Our target today is a PhoU domain-containing protein from Archaea.

Target sequence: MVPPIRTNLDSRMNTLRSAISEFFVSIISSYNLAVNGIKSFNEESLKEIYKLRKSAQKQAEHLSQDLLLVLTLNQPLLQDLRIIASYLRGVDVIERLARHARDIADAQALWHDIEDTDTPLLSELTSLGHETVALIEIMCDCLVEQKRVPEELLKEKWTSISELFTNISTEILEVQGQSIGGREGRILLNTMAKRFERSSYNLMRLADLWHYALENEWIHLESVA

Starting binder sequence: MSKKAQRKYVKELYKALKAKDREEVDRLNRELRKVYEKLAKKYGEYMMRPYEATKKIIYGLIN

In silico complex, binder last:
Amino acid sequence: MVPPIRTNLDSRMNTLRSAISEFFVSIISSYNLAVNGIKSFNEESLKEIYKLRKSAQKQAEHLSQDLLLVLTLNQPLLQDLRIIASYLRGVDVIERLARHARDIADAQALWHDIEDTDTPLLSELTSLGHETVALIEIMCDCLVEQKRVPEELLKEKWTSISELFTNISTEILEVQGQSIGGREGRILLNTMAKRFERSSYNLMRLADLWHYALENEWIHLESVA
Amino acid sequence: MSKKAQRKYVKELYKALKAKDREEVDRLNRELRKVYEKLAKKYGEYMMRPYEATKKIIYGLIN
């Protein structure tokens, strides 16, 4: 005889998926603002990124508690257990992404005040940001719609991100004089690039866990690049 | 567990996991084990399988 508490699992999972979808939408919004701010400084966009980072902390706490409640007291079965573990990790990743977006916003505020900053590196950084947003969108679709990770697409994106980051890092070291705001400009550009790369790395690890949740095997997607 | 006790438990667990406080996680795991031991007495030792699986996930979250 199955205890009655299992009868609520499907309903709770549907509610959790909806809440996770809303959390993903908020972070995608934050990252789009951060990417747009690379070439076009907007103080109101930065304020929104800061607001979304603070709300993400509360949202992650609430959603994590709901997931832990289901995990500990609803007795999910094998695949459902792995899905809940992936959702717990996903919530933590999204909160971490919100902090990365805050760091990028801080760097943009300082970058805005630097003179002599016309550089083609801003276009490469924008491309890196777009590839990062694409990863967030892919992972949102996977977790919310319970789809298999698109392994070849993810490998392609991760390779592109790794190459863009390496190229940006190399070009920062090779640019002479004050053409990118000197030492301070170099530090700020590298900070933004590194945060996008770290965001993407965390998303690739989430993809591995999601693959494990659905297929019961590990593929180590982040190792490809 | 009452609904109030359940909410208190997960709030404490979330806090302990966020802080990576292994001693507090150990304490909370002992509390959870007692809940499942009561279920096992009522429904059979099969009920300890969900507990063991949950424990693995919880300790994996400390990493």

Everything I show you, structures and binding effects alike, is computed; none of it has been measured at the bench.

## Trial 1: L39M + E45D + P50L

We begin with three edits made together: L39M in the binder's helix 2, and E45D and P50L in its helix 3. According to the prediction, L39M + E45D + P50L makes the binder better at holding the target, so all three carry forward.

At 39, leucine only grazes the target's Q75, while methionine rests firmly against it. At 50, proline touches Q75, and leucine keeps that contact and adds the target's L81. Position 45 has no steady target contact before or after. Elsewhere, the binder's Y9 gains T72 and Y14 gains L68, while K11 loses Q65 and K18 loses its salt bridge with D92. The added nonpolar contact at 39 and 50 may well help, but the edits came together, so none can claim the credit.

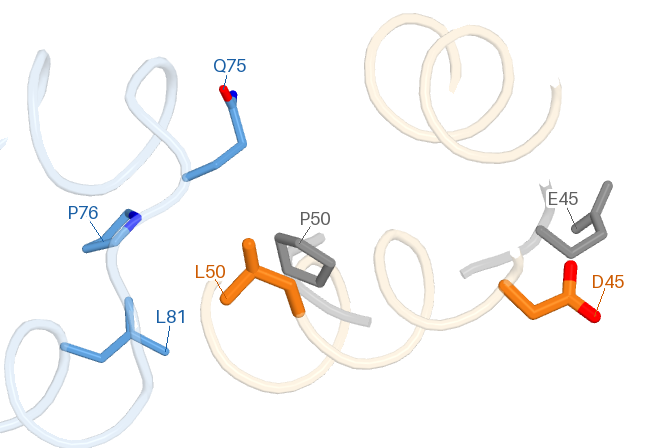
P50L and E45D in close-up, with the old side chains gray, the new ones orange, and the target's Q75, P76 and L81 blue. Here and below, any dashes link polar atoms that lie close in one sampled model; the discussion ignores those that don't recur across predictions.

## Trial 2: I57V

Next, I57V, in the binder's helix 3. Binding of the target by this binder after I57V is predicted to remain comparable, so the running best keeps its isoleucine.

Isoleucine 57 sits among the target's L71, L81 and A85, a nonpolar patch. Valine is one carbon smaller, equally greasy, and touches the same three residues. With the contacts unchanged, a level result is what we might expect.

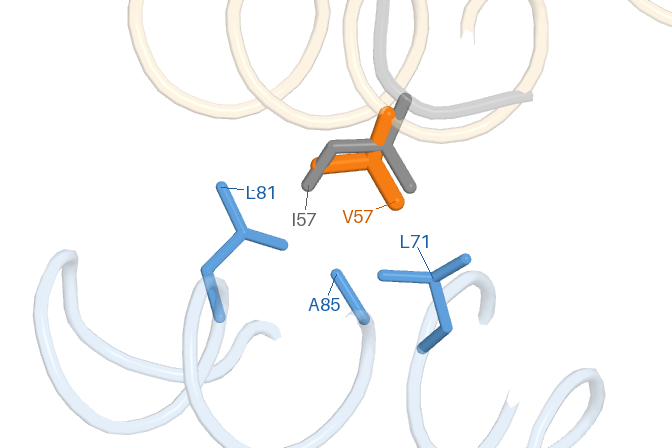
I57V in close-up, with the target's L71, L81 and A85.

## Trial 3: V10L

Now helix 1 of the binder, and the edit V10L. If V10L goes ahead, the running best will, by prediction, be outperforming its own variant as a binder of the target: the edit is worse, and valine stays.

Valine 10 touches the target's Q65, L68 and L69. Leucine holds on to L68 and L69 but loses Q65. Around it, the binder's M1 lets go of L73 and Y9 lets go of T72, while K18 moves near R99, another positive charge. My inference is that the larger side chain fits less well here and costs the binder some of its neighboring contacts.

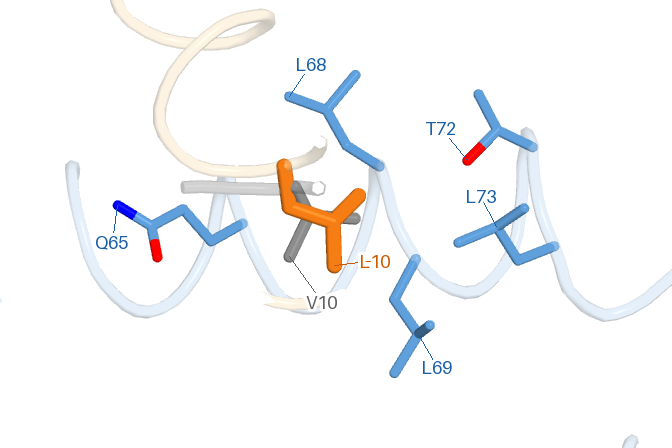
V10L in close-up, with the target's Q65, L68, L69, T72 and L73.

## Trial 4: A53T

Back to helix 3 for A53T. With A53T, binding comes out stronger than for the running best, as modelled, and threonine is carried forward.

Alanine 53 is so short that it only brushes the target's L81. Threonine reaches both L78 and L81. It brings a hydroxyl too, but the contacts we see are with two leucines, so the likelier reason for the gain is its extra methyl group, which gives them something nonpolar to meet.

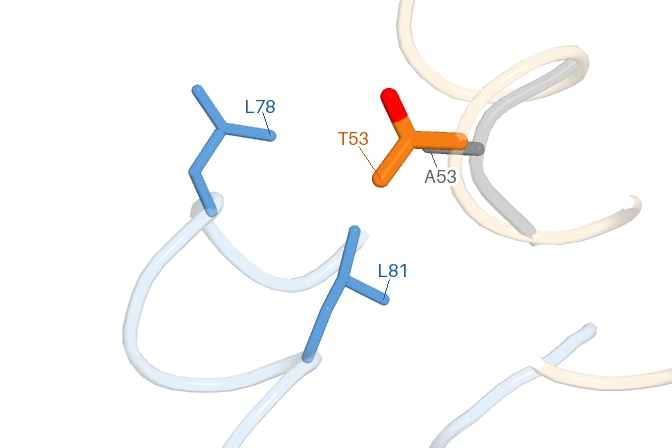
A53T in close-up, with the target's L78 and L81.

## Trial 5: Y36K

Helix 2 now, and Y36K. Y36K is likely, relative to the running best, to be strongly detrimental to binding the target; the predicted loss is large, and tyrosine stays.

Tyrosine 36 does two jobs: its side chain hydrogen-bonds to the backbone of the target's T72, and it lies against Q75. Lysine has no steady target contact at all. Other contacts go as well: the binder's Q6 with L69, K18's salt bridge with E95, and T53 with L78. Lysine is flexible and charged, and it seems unable to replace what the tyrosine provides.

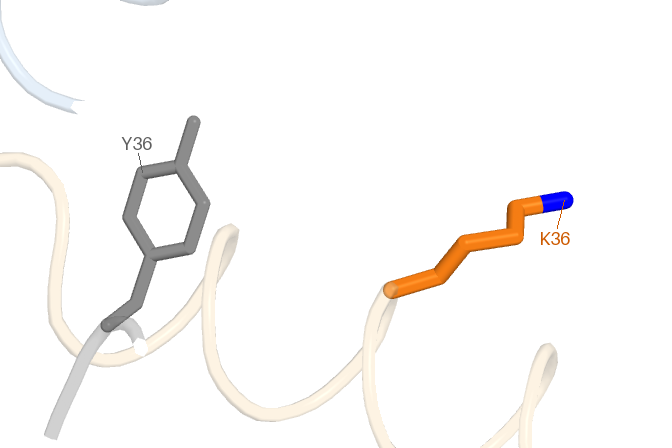
Y36K in close-up, with the old binder laid onto the new pose; no target residue is close enough to be drawn.

## Trial 6: L61I

Near the end of helix 3 we try L61I. According to the prediction, L61I makes the binder worse at holding the target, and leucine is kept.

Leucine 61 sits against the target's L88; isoleucine hardly reaches it. The rest is mixed. The binder's Y46 gains L78 and L50 gains P76, but Y9 loses T72 and Y36 loses Q75. These two side chains have the same atoms in a different arrangement, so shape, rather than greasiness, is the probable issue.

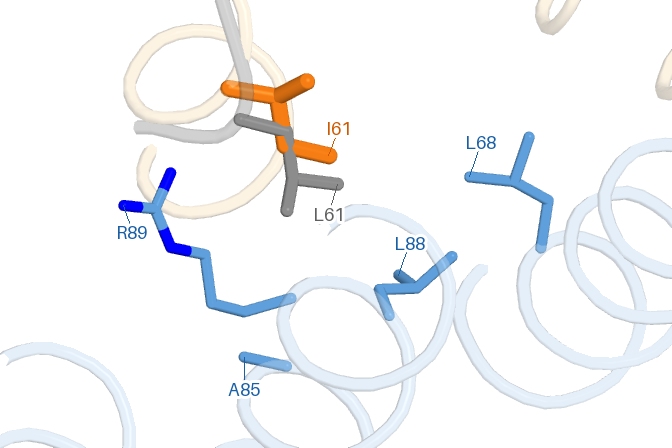
L61I in close-up, with the target's L68, A85, L88 and R89.

## Trial 7: L17A

In the binder's helix 1, the edit is L17A. Binding of the target by this binder after L17A is predicted to deteriorate badly, so the leucine remains.

In the running best, leucine 17 rests on the target's L68. For the alanine variant, the model settles on no bound arrangement it can trust, so there are no new contacts to read. What we can say is that alanine removes most of a nonpolar side chain facing a leucine, and that loss plausibly matters.

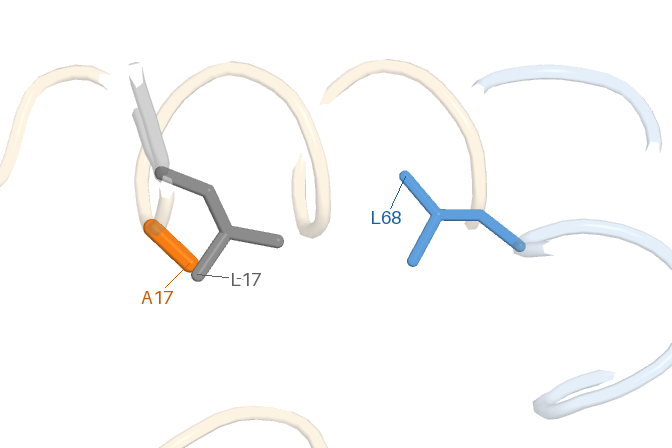
L17A in close-up, with the variant laid onto the earlier design's pose and the target's L68 shown.

## Trial 8: T54I

Helix 3 again, with T54I. If T54I goes ahead, the running best will be outperformed as a binder of the target, according to the model. Isoleucine therefore joins the design.

Threonine 54 touches the target's L71 and T72. Isoleucine keeps both and adds L81, and the binder's Y46 picks up L78. Swapping a polar hydroxyl for more hydrocarbon probably suits this leucine-rich spot.

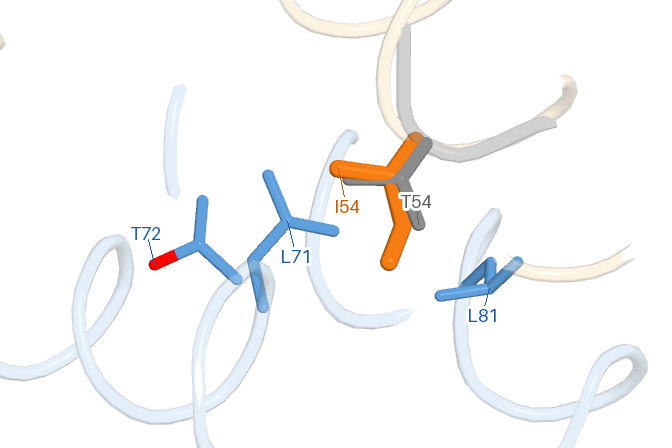
T54I in close-up, with the target's L71, T72 and L81.

## Trial 9: N63E

At the binder's last residue, in a loop, we have N63E. With N63E, binding comes out about equal to the running best in the prediction, and asparagine stays.

Asparagine 63 has only slight contact with the target's R89. Glutamate forms a salt bridge with it, negative to positive, just as charge would suggest. Yet the forecast doesn't move, and the contacts don't tell us why. A new salt bridge on the model is not automatically a gain.

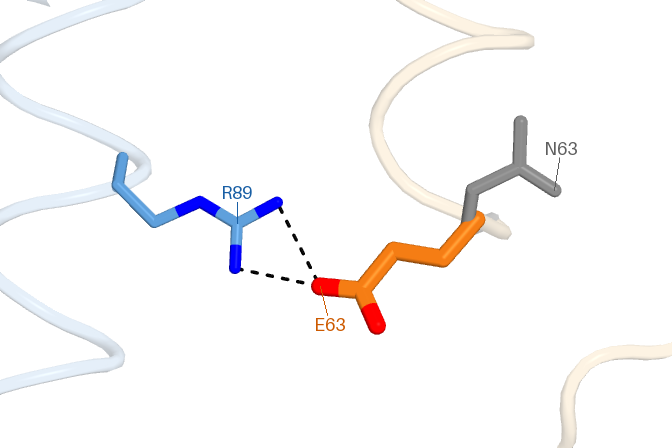
N63E in close-up, with the target's R89.

## Trial 10: K42L

Helix 2, and K42L. K42L is likely, relative to the running best, to be highly detrimental to binding the target, so lysine is retained.

This one is puzzling. Lysine 42 has only a faint contact with the target's M1, so little seems to be at stake. But the leucine variant yields no bound pose the model can stand behind, and the contacts don't explain such a large predicted drop.

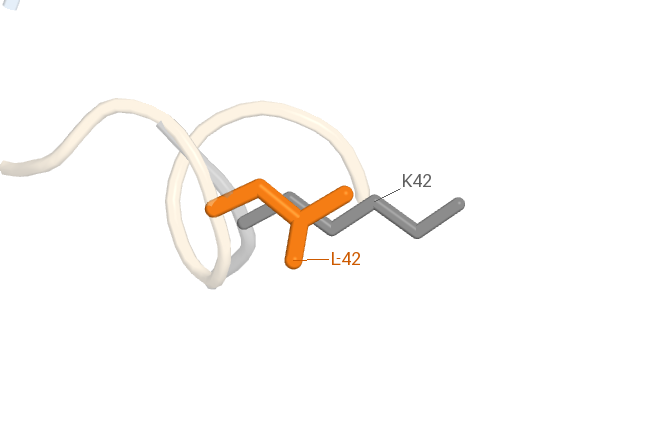
K42L in close-up, with the variant laid onto the earlier design's pose; no target residue is close enough to be drawn.

## Trial 11: Y46K

At the start of helix 3, the edit is Y46K. According to the prediction, Y46K makes the binder no better or worse at holding the target, and tyrosine stays.

That comes despite visible losses. Tyrosine 46 touches the target's P3 and L78; lysine has no steady contact, and the binder's I54 also loses L81. The inference is that the tyrosine's contacts contribute little here, a useful contrast with the tyrosine at 36.

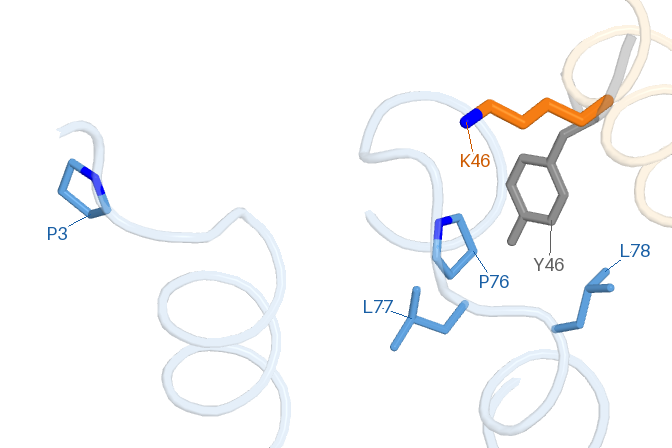
Y46K in close-up, with the target's P3, P76, L77 and L78.

## Trial 12: Y36F

Speaking of 36, here is Y36F. Binding of the target by this binder after Y36F is predicted to deteriorate sharply, and the tyrosine stays once more.

Phenylalanine keeps the aromatic ring and drops only the hydroxyl. With it goes the hydrogen bond to the backbone of the target's T72, leaving just a light touch on that residue. Since the ring alone doesn't rescue the variant, the hydrogen bond is the likely key, and that agrees with the lysine result.

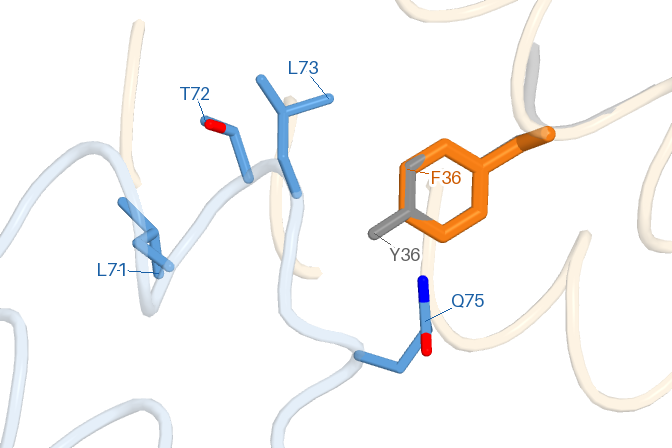
Y36F in close-up, with the target's L71, T72, L73 and Q75.

## Trial 13: M39H

Further along helix 2 comes M39H. If M39H goes ahead, the running best will be matched as a binder of the target, so the model says, and methionine is kept.

Methionine 39 lies against the target's Q75. Histidine does too, and adds a hydrogen bond to it. Both side chains find a way to meet glutamine, so the swap is perhaps one kind of contact for another of similar worth.

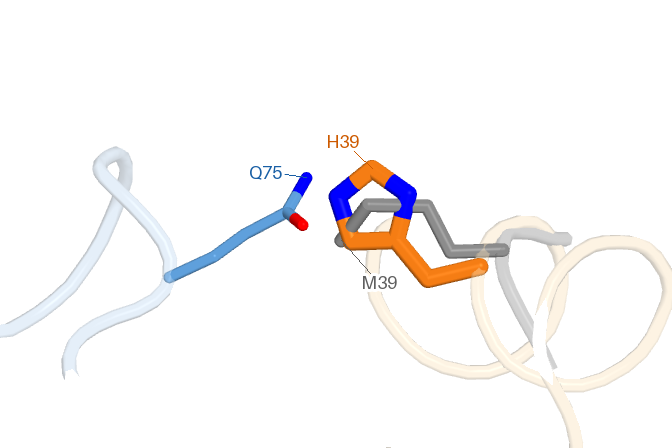
M39H in close-up, with the target's Q75.

## Trial 14: I57V

We return to I57V, now with isoleucine next door at 54. With I57V, binding again comes out about equal to the running best, as computed, and isoleucine 57 stays.

This time valine keeps the target's L71 and A85 but loses L81. The binder's I54 and L50 also touch L81 in the running best, which may be why one lost contact costs so little.

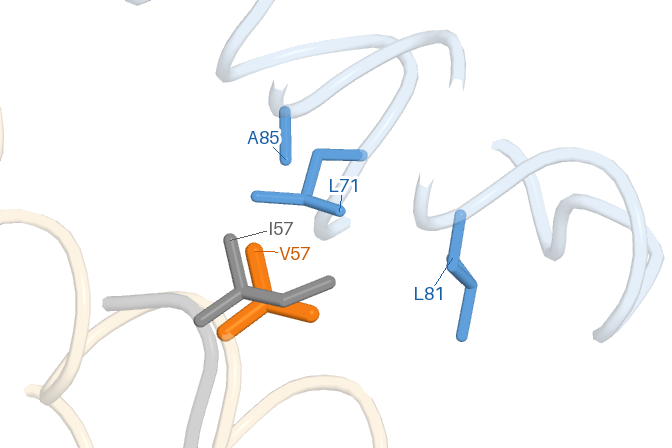
I57V in close-up on the updated design, with the target's L71, L81 and A85.

## Trial 15: L50F

Last, L50F in helix 3. L50F is likely, relative to the running best, to be detrimental to binding the target, so leucine is retained.

Leucine 50 touches the target's Q75 and L81. Phenylalanine gives up both for L78, and the binder's Y46 loses its own contact with L78. The bulkier ring seems to trade contacts rather than add them.

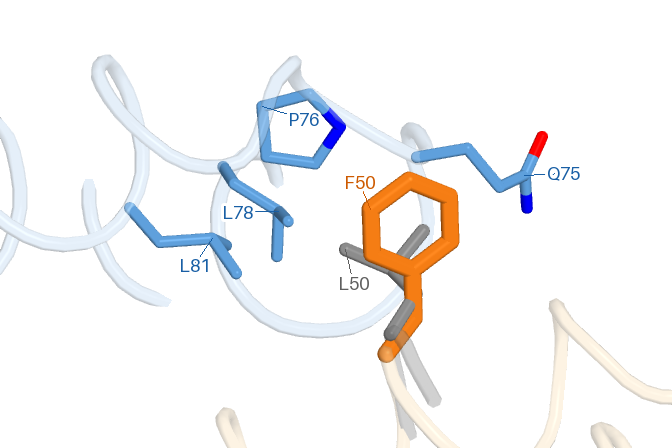
L50F in close-up, with the target's Q75, P76, L78 and L81.

## What this target wants

The overall best is the running best from trial 8, carrying L39M, E45D, P50L, A53T and T54I. It is predicted to bind far better than the starting design.

Final binder sequence: MSKKAQRKYVKELYKALKAKDREEVDRLNRELRKVYEKMAKKYGDYMMRLYETIKKIIYGLIN

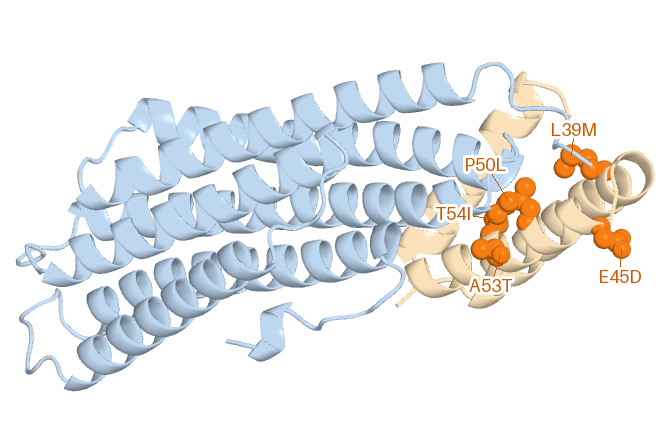
The whole final complex, with the target pale blue, the binder pale orange, and the side chains that differ from the start as orange spheres.

So what do the predictions favor? First, a tyrosine at binder position 36. Its hydrogen bond to the backbone of T72 appears central, and neither lysine nor phenylalanine replaces it.

Second, nonpolar side chains of the right shape against the target's leucines. Leucine at 17 meets L68, and cutting it to alanine is predicted to be very costly. Leucine at 61 meets L88 better than isoleucine does. Valine at 10 beats leucine. On helix 3, threonine at 53 and isoleucine at 54 reach L81 and its neighbors, while 57 accepts isoleucine or valine. At 50, leucine is favored over phenylalanine; its advantage over proline is less certain, because that edit arrived with two others.

Third, some positions are forgiving. Methionine and histidine both suit Q75 from position 39, and position 46 tolerates tyrosine or lysine.

What to avoid: trimming leucine 17, losing the hydroxyl at 36, and assuming that bigger is better, since added bulk is predicted to help at 53 but hurt at 10 and 50. Be wary, too, of counting on a new salt bridge to R89, which brings no predicted gain. And leave lysine 42 alone, even though the contacts can't tell us why.